Fitting an antibody to a patchwork of helix, strand and loop

How do you hold on to a surface that is greasy in one spot and charged in the next? This site, on a bacterial polymerase nucleotidyl transferase domain-containing protein, sets a tryptophan among lysines on a helix, near a hydrophobic strand and the N-terminal loop. A binder has to cover the nonpolar parts without leaving polar groups buried and unpaired.

The target sequence: MIHMEKKHWKIVQSILSQYPYTFYAFGSRVKGTEKRFSELDLCFMEPIPGNVQAHIDEDFEESDLPFKVDIMNWNLIAPDFKKLIKKDLILIQKRKDGGSF

The starting antibody Fv: VH: EVQLVQSGAEVKKPGSSVKVSCKASGGNFRDYVISWVRQAPGQGLEWMGVIIPLNGRTNYAQKFQGRVTITADESTSTAYMELSSLRSEDTAVYYCARDDGVGVTGGFAYWGQGTLVTVSS VL: NFMLTQPHSVSESPGKTVTISCTRSSGDVDDYFFQWYQQRPGSAPTTVIYEDDKRPSGVPDRFSGSIDSSSNSASLTISGLKTEDEADYYCQSGDNFGSHIVFGGGTKLTVL

Here is the predicted structure of the unmutated complex.
């Protein structure tokens, strides 16, 4: 239930699969109100080291995606914004048990 | 291990309703998308609708719009499908099916065992 | 709204290769994901291919999926055919947004 072209989803999946963490999507692409180049909004709820998040952000920035991927730490999101997006969260990747690379 | 266990077979009269349950084990119930698929005797698979238990969002196939209601109860890890105004052509095996949280695109990784619903006078 | 068309039946001898087609009536096949399910008589379906060409754990590598843009179709190919492969096979696709899911009519595979 996340609106994007199949070729873009393959890029997103290839990047996120390198990182053994749980990610959720929200925003216009989950609500179906996106434009073609609308950003993909992601969040995570577990601790991810800052240097690892920077690598994930860099991988998306260097990718062939025609839109920005914005990755937020759920625990740092303002409470009013959490209430707004909570009802539209969709699991996009589940952390794998024993998931070291 | 993920399992989807459905309620037992039912015999119903035309005009009545049926509610089939699907209890999920393994993993976080609210995170996964659950669909309902039916199969009439000797026929193919037919998608009925979907629920996201995380937020209760549903989508129904147009054929069933107005007759089907899909719900989820996080406290029991159970999804339900209720079909109203039953007719003889609603006689089918009803399956619940779930994704694996890796594919956002409507693929099913796990299937329930099926529930036979027979509609006869 | 779209349909997925499969042959009603196919047959082939043990050890040979069979291909089951799934033609999408509208929308470019390259824009949508396809899944394949196996169903033996009296049993629930099981997934043999997801996201066009991926195999779930436990599915033998003699099962493969592919996409053909020129015919606007997906295909399931089973090589080294075994008698245990005799089953009904369904393709499935959708709008990639989870709003619409469509199954093909199913193909009965007979292993002679």
């Amino acid at each position: 239930m996340i609106h994007m072209e199949k070729k873009h989803w393959k890029i997103v999946q290839s990047i996120l699969s390198q990182y053994p963490y749980t990610f959720y999507a929200f925003g216009s692409r989950v609500k179906g109100t996106e434009k073609r180049f609308s950003e993909l909004d992601l969040c995570f709820m577990e601790p991810i080291p800052g240097n690892v998040q920077a690598h994930i952000d860099e991988d998306f920035e260097e990718s062939d995606l025609p839109f920005k991927v914005d990755i937020m730490n759920w625990n740092l999101i303002a409470p009013d914004f959490k209430k707004l997006i909570k009802k539209d969260l969709i699991l996009i990747q589940k952390r794998k048990d024993g998931g070291s690379f | 291990e993920v399992q989807l266990v459905q309620s037992g077979a039912e015999v119903k009269k035309p005009g009545s309703s049926v509610k089939v349950s699907c209890k999920a084990s393994g993993g976080n119930f609210r995170d996964y998308v659950i669909s309902w698929v039916r199969q009439a005797p000797g026929q193919g698979l037919e998608w009925m609708g979907v629920i996201i238990p995380l937020n209760g969002r549903t989508n129904y196939a147009q054929k069933f719009q107005g007759r089907v209601t899909i719900t989820a109860d996080e406290s029991t890890s159970t999804a339900y499908m209720e079909l109203s105004s039953l007719r003889s052509e609603d006689t089918a095996v009803y399956y619940c099916a779930r994704d694996d949280g890796v594919g956002v695109t409507g693929g099913f990784a796990y299937w329930g065992q099926g529930t036979l619903v027979t509609v006869s006078s | 709204n779209f349909m997925l068309t499969q042959p009603h039946s196919v047959s082939e001898s043990p050890g040979k290769t069979v291909t089951i087609s799934c033609t999408r009536s509208s929308g470019d096949v390259d824009d949508y994901f396809f899944q394949w399910y196996q169903q033996r008589p009296g049993s629930a379906p099981t997934t043999v291919i997801y996201e066009d060409d991926k195999r779930p754990s436990g599915v033998p590598d003699r099962f493969s999926g592919s996409i053909d843009s020129s015919s606007n179709s997906a295909s399931l190919t089973i090589s080294g055919l075994k008698t245990e492969d005799e089953a009904d096979y369904y393709c499935q696709s959708g709008d990639n947004f989870g709003s619409h899911i469509v199954f093909g009519g199913g193909t009965k595979l007979t292993v002679l």

Every structure and outcome here is computed, and none comes from an assay. Binder residues carry a VH or VL label and are numbered sequentially along each chain; unlabelled residues belong to the target. Each design makes one or more swaps in the template, meaning the best design so far, and is compared with it.

VH Asn55, in CDR-H2, rests against target Lys87 and hydrogen bonds to the backbone of Lys87 and Leu89. After VH Asn55Tyr, how well does this antibody bind?

Prediction: Probably less well than before. The design cannot be placed reliably on the target, so its contacts are unknown. A bulky ring may fit poorly where a small amide meets the backbone. The template stays.

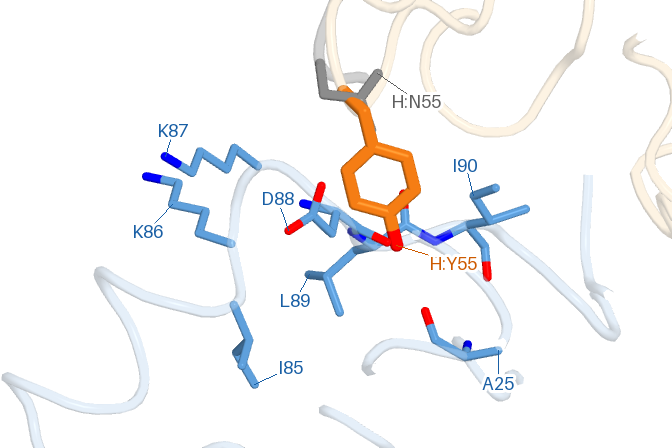
VH Asn55Tyr overlaid on the template's pose near Lys87, Asp88 and Leu89, with the old side chain gray, the new one orange and target residues blue. The close-ups each come from a single predicted structure, whose polar contacts are dashed; some don't hold up in repeat predictions, and the text doesn't count them.

VH Val104, in CDR-H3, sits against target Ile2 and Trp9. Could VH Val104Ile weaken the interaction?

Prediction: Unlikely; it should stay similar. Isoleucine keeps Trp9 and trades Ile2 for Met4, apparently an even exchange of hydrophobic contacts. The swap is not carried forward.

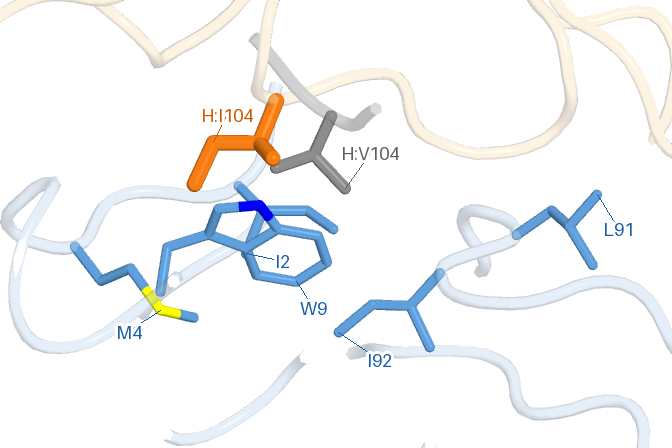
VH Val104Ile among target Ile2, Met4 and Trp9.

VL Phe33, in CDR-L1, lies on the target helix at Lys6, Trp9 and Lys10. Does VL Phe33Lys reduce affinity?

Prediction: Yes, affinity seems to decrease, and no dependable binding geometry emerges. The swap probably costs aromatic packing while bringing a positive charge close to the lysines. Phenylalanine stays.

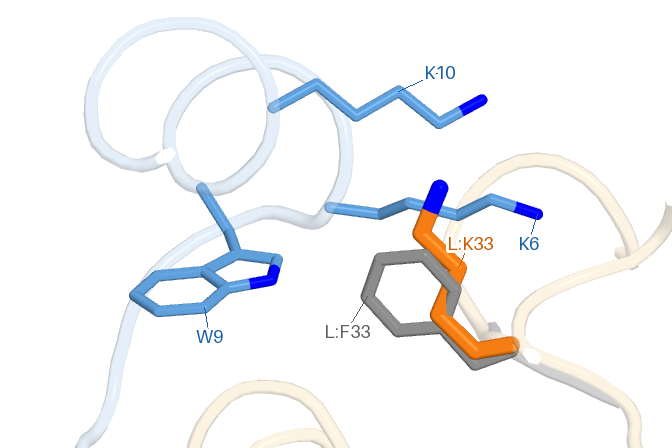
VL Phe33Lys overlaid on the template's pose beside target Lys6, Trp9 and Lys10.

VH Val102, in CDR-H3, only grazes target Trp9, Gln13 and Ile92. Tighter or looser binding after VH Val102Gly?

Prediction: Tighter, and this design becomes the template. The glycine backbone hydrogen bonds to the backbone of Ile92. Elsewhere, VH Arg57 gains a salt bridge to Asp88, and VL Phe33 slips off Lys10. Shedding the branched side chain plausibly lets the loop approach the target strand.

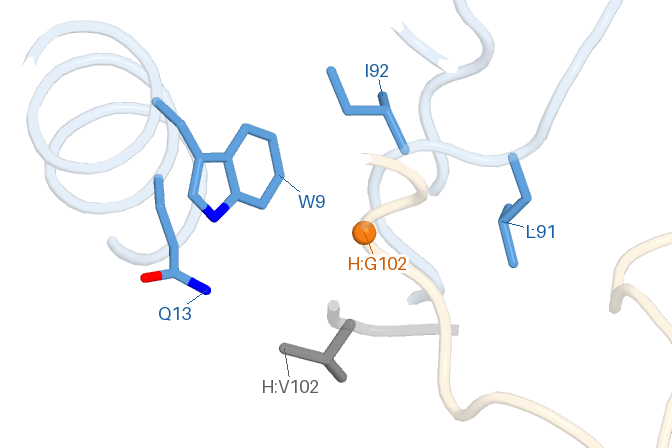
VH Val102Gly with target Trp9, Gln13, Leu91 and Ile92.

VL Asp52, in CDR-L2, forms a salt bridge with target Lys6. Would VL Asp52Trp strengthen the grip?

Prediction: No, it should weaken the grip greatly. The modelled complex is too uncertain to read, but a large neutral ring cannot replace the charge pairing and may crowd the helix. The template keeps its aspartate.

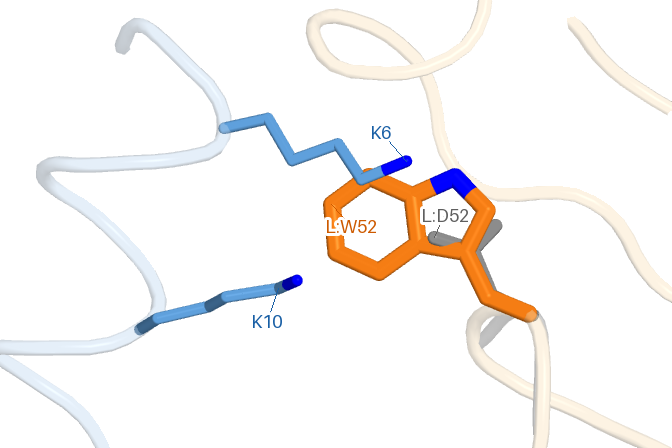
VL Asp52Trp overlaid on the template's pose near target Lys6 and Lys10.

The next design pairs VH Asn55Gln with VL Ser99Glu. The asparagine bonds to the target backbone at Lys87 and Leu89, while the serine, in CDR-L3, has no lasting partner. After both swaps, how well does the antibody bind?

Prediction: Probably better than before, and both enter the template. VL Glu99 leans on Met1 and hydrogen bonds to His3. VH Gln55 gives up the backbone bonds and merely skims the surface, and VH Arg57 loses its salt bridge. The new hold on the N-terminus is a tempting explanation, but neither swap is tested alone.

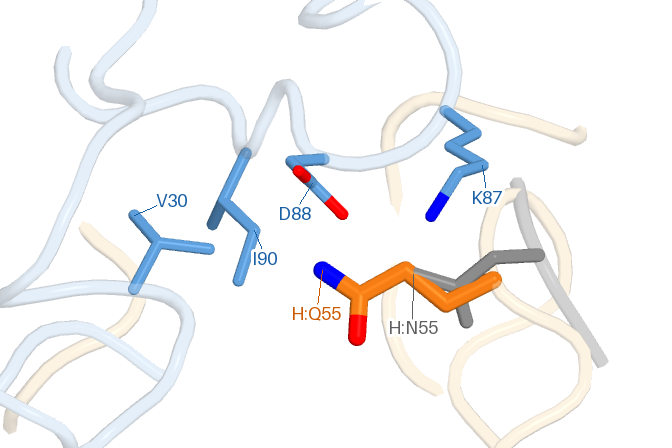
VH Asn55Gln near target Val30, Lys87, Asp88 and Ile90, with the old binder overlaid on the new pose.

VL Phe97, in CDR-L3, covers target His3 and Met4. Could VL Phe97Trp weaken the interaction?

Prediction: Unlikely; binding should be much the same. Tryptophan contacts Ile2 and His3 and hydrogen bonds with the backbone of Met1 and Met4. However, VL Glu99 loses its bond to His3 and VH Val50 leaves Met1, so gains and losses may cancel. The template is unchanged.

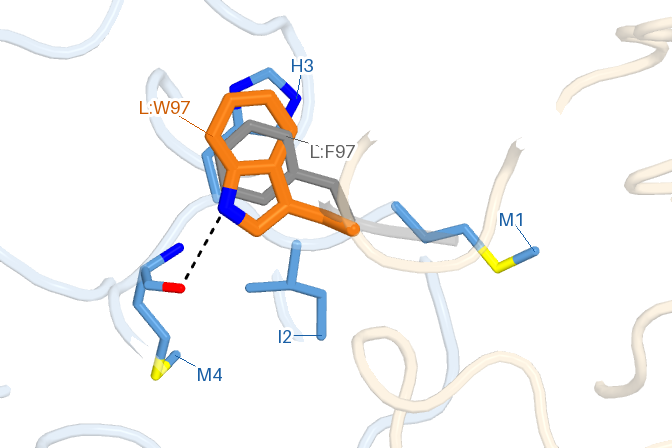
VL Phe97Trp along target Met1, Ile2, His3 and Met4.

VH Asp31, in CDR-H1, hydrogen bonds to target Tyr24 and touches Leu91. VH Val104 meets Ile2 and Trp9, and VL Phe97 meets His3 and Met4. Does combining VH Asp31Asn, VH Val104Ile and VL Phe97Leu reduce affinity?

Prediction: No, affinity seems steady, although the antibody shifts on the target. VH Asn31 now bonds to the Leu89 backbone, VH Ile104 adds Met4, and VL Leu97 keeps only His3. A new salt bridge from VH Arg30 to Asp88 may help offset lost packing on Met1. None of these swaps is kept.

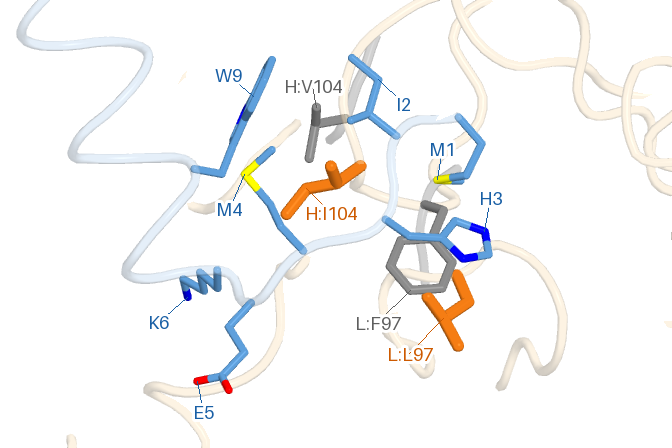
VH Val104Ile and VL Phe97Leu around target Ile2, His3, Met4 and Trp9.

VL Glu51, in CDR-L2, hydrogen bonds to Gln13 on the target helix. Tighter or looser binding after VL Glu51Tyr?

Prediction: Looser, so glutamate stays. Tyrosine lies against Trp9 and Gln13 and hydrogen bonds to Trp9. Yet other bonds disappear: VL Lys54 to Gln13, VL Glu99 to His3, and VH Gly102 to Leu91, its backbone partner in this template. The ring seems to win its contacts at the expense of the wider polar network.

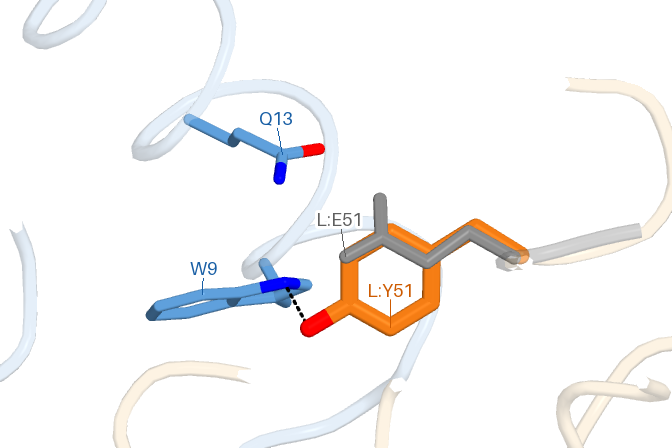
VL Glu51Tyr beside target Trp9 and Gln13.

VH Gln55 skims the target around Lys87, VH Gly102 pairs with the Leu91 backbone, and VL Phe97 covers His3 and Met4. Would VH Gln55Asn, VH Gly102Val and VL Phe97Leu together strengthen the grip?

Prediction: No, the grip should be much weaker, and the template stands. VH Asn55 regains its backbone bonds, VH Val102 touches Trp9 instead of pairing with the strand, and VL Leu97 trades packing for a backbone bond to Met1. VH Asp31 also loses its bond to Tyr24. Losses at the strand and the N-terminal loop may add up, though no single swap can be blamed.

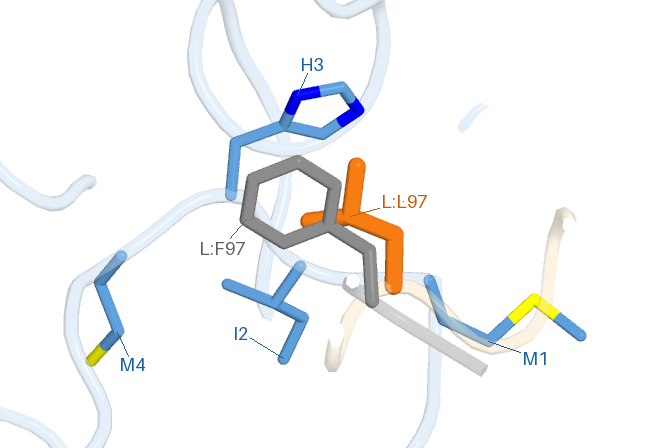
VL Phe97Leu next to target Met1, Ile2, His3 and Met4.

Another design combines VH Gln55Tyr, VH Thr105Asp and VL Phe97Leu. The glutamine sits loosely near target Lys87, the threonine in CDR-H3 brushes Trp9, and the phenylalanine rests on His3 and Met4. How well does it bind after these swaps?

Prediction: Probably far less well than before, so all are dropped. There is no trustworthy pose to explain why. Tyrosine at VH 55 is unfavorable by itself in the starting design, and a charge beside Trp9 could add to the cost.

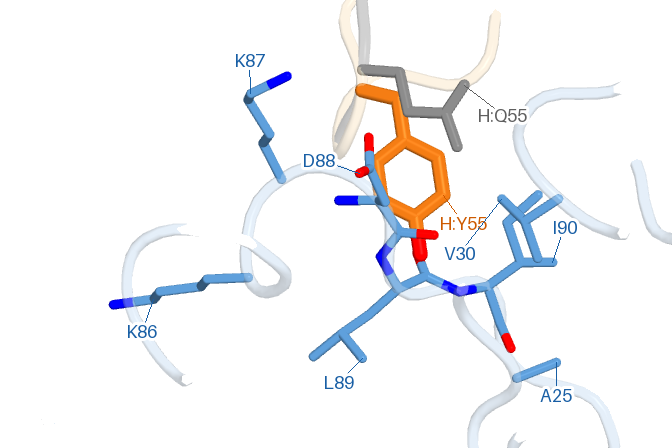
VH Gln55Tyr overlaid on the template's pose near target Val30, Lys87, Asp88 and Ile90.

VH Val104 contacts target Ile2 and Trp9, while VL Phe33 contacts Lys6, Trp9 and Lys10. Could VH Val104Thr with VL Phe33Tyr weaken the interaction?

Prediction: Yes, it likely weakens it a great deal. VH Thr104 loses Trp9, VL Tyr33 loses Lys10, and the bonds from VH Gly102 to Leu91 and VL Lys54 to Gln13 vanish. Each swap brings a hydroxyl to the patch around Trp9, which may prefer nonpolar partners, but their effects cannot be separated. Neither is kept.

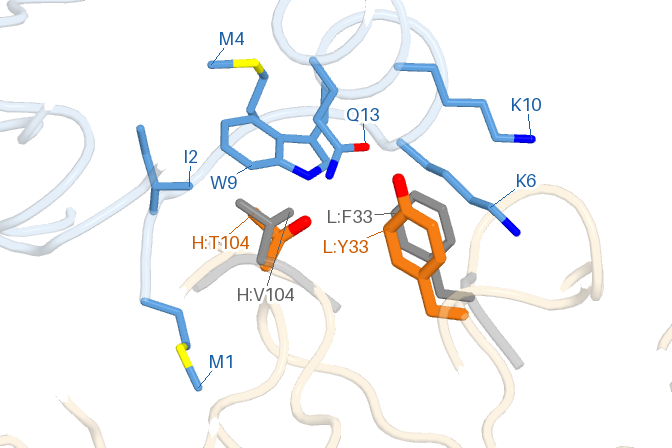
VL Phe33Tyr and VH Val104Thr around target Ile2, Lys6, Trp9 and Lys10.

VL Asp30, in CDR-L1, just reaches target Lys6, and VL Gly94, in CDR-L3, makes no consistent contact. VH Val104 still sits on Ile2 and Trp9. Does combining VH Val104Ile, VL Asp30Gly and VL Gly94Ala reduce affinity?

Prediction: No, affinity seems to increase, making this the new template. The swapped positions touch what they did before. VL Phe97 gains Ile2, while VH Val50 leaves Met1 and VL Glu99 loses its bond to His3. These contacts do not explain the gain. Since VH Val104Ile alone is neutral in the starting design, the VL swaps or the combination may matter, perhaps through loop shape.

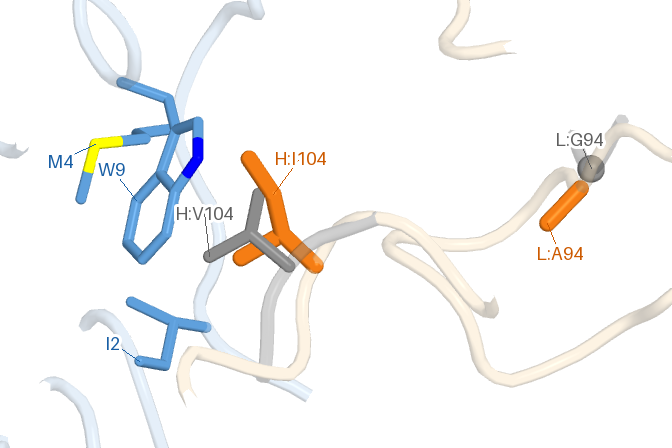
VH Val104Ile and VL Gly94Ala with target Ile2, Met4 and Trp9.

VH Gly102 still pairs with the backbone of target Leu91. Tighter or looser binding after VH Gly102Val alone?

Prediction: Looser. Valine presses on Trp9, but the backbone bond is gone. This isolated reversal supports the idea that reaching the strand is worth more here than extra hydrophobic contact. Glycine stays.

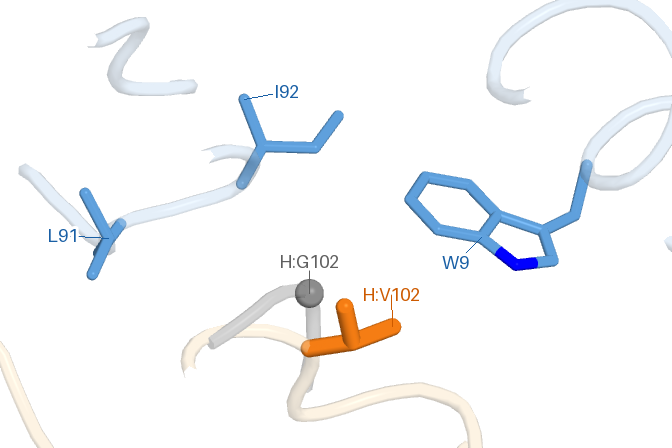
VH Gly102Val beside target Trp9, Leu91 and Ile92.

Within CDR-H3, VH Ile104 meets target Ile2 and Trp9, VH Thr105 brushes Trp9, and VH Ala109 rests on the C-terminal Phe101. Would VH Ile104Val, VH Thr105Gln and VH Ala109Asp strengthen the grip?

Prediction: No, they should weaken it, and the template is retained. VH Val104 keeps the same partners, VH Gln105 grazes Lys6, and VH Asp109 lets go of Phe101. VH Tyr32 also loses Leu91, and VL Phe97 loses Ile2. A carboxylate is plausibly a poor match for Phe101, though any of the swaps could contribute.

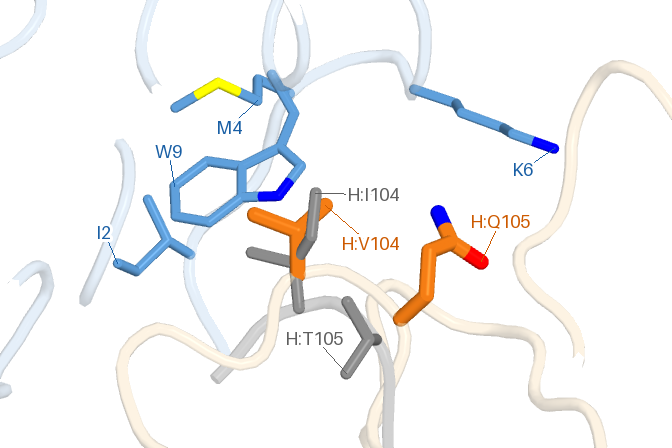
VH Ile104Val and VH Thr105Gln near target Ile2, Met4, Lys6 and Trp9.

VH Tyr32, in CDR-H1, lies against target Leu91, VH Gly102 bonds to that residue's backbone, and VH Ala109 touches Phe101. After VH Tyr32Asp, VH Gly102Met and VH Ala109Phe, how well does the antibody bind?

Prediction: Probably less well than before, so none is adopted. VH Asp32 and VH Phe109 find no stable partner, VH Met102 only brushes Trp9 and the strand, and VL Phe97 loses its hold on Met1 and Ile2. Giving up both packing and backbone pairing at Leu91 is a likely part of the cost.

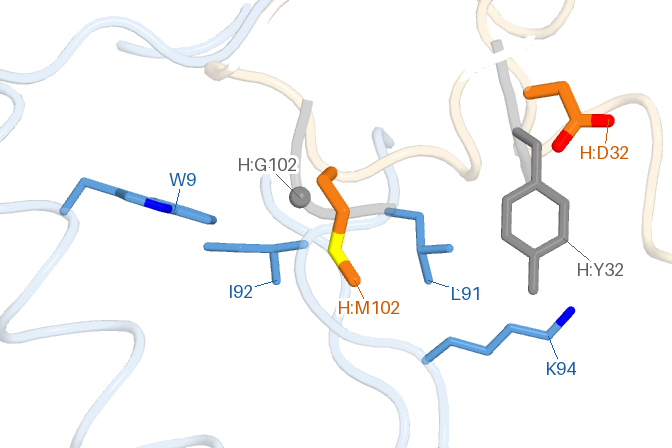
VH Gly102Met and VH Tyr32Asp with target Trp9, Leu91, Ile92 and Lys94.

The best design overall carries VH Asn55Gln, VH Val102Gly, VH Val104Ile, VL Asp30Gly, VL Gly94Ala and VL Ser99Glu. It is predicted to bind far better than the starting antibody, with moderate confidence in the modelled interface.

Its sequence: VH: EVQLVQSGAEVKKPGSSVKVSCKASGGNFRDYVISWVRQAPGQGLEWMGVIIPLQGRTNYAQKFQGRVTITADESTSTAYMELSSLRSEDTAVYYCARDDGGGITGGFAYWGQGTLVTVSS VL: NFMLTQPHSVSESPGKTVTISCTRSSGDVGDYFFQWYQQRPGSAPTTVIYEDDKRPSGVPDRFSGSIDSSSNSASLTISGLKTEDEADYYCQSADNFGEHIVFGGGTKLTVL

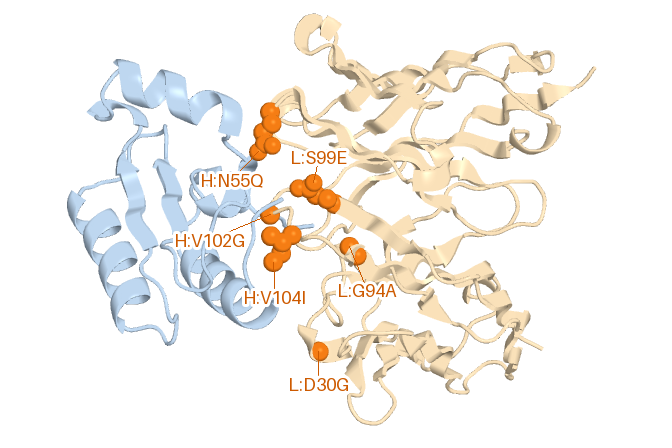
The whole final complex, with the target pale blue, the binder pale orange and side chains that differ from the start as orange spheres.

So what does this target want? At the helix, the predictions favor nonpolar cover for Trp9, from VL Phe33 and an isoleucine or valine at VH 104. Polar partners border that patch: VL Asp52 pairs with Lys6 and Lys10, while VL Glu51 and VL Lys54 bond to Gln13. At the strand, they favor glycine at VH 102 for backbone pairing, with VH Tyr32 on Leu91, VH Leu54 on nearby Leu89, and VH Asp31 reaching Tyr24 and Lys94.

At the N-terminal loop, the favored designs have an aromatic ring at VL 97 and glutamate at VL 99, while at the other terminus the small VH Ala109 joins VL Tyr50 against Phe101. Those preferences are less certain because they rest largely on combined swaps. The predictions argue against large rings at VH 55, VL 51 and VL 52, lysine at VL 33, a bulky side chain at VH 102, and adding hydroxyls at VH 104 and VL 33 together.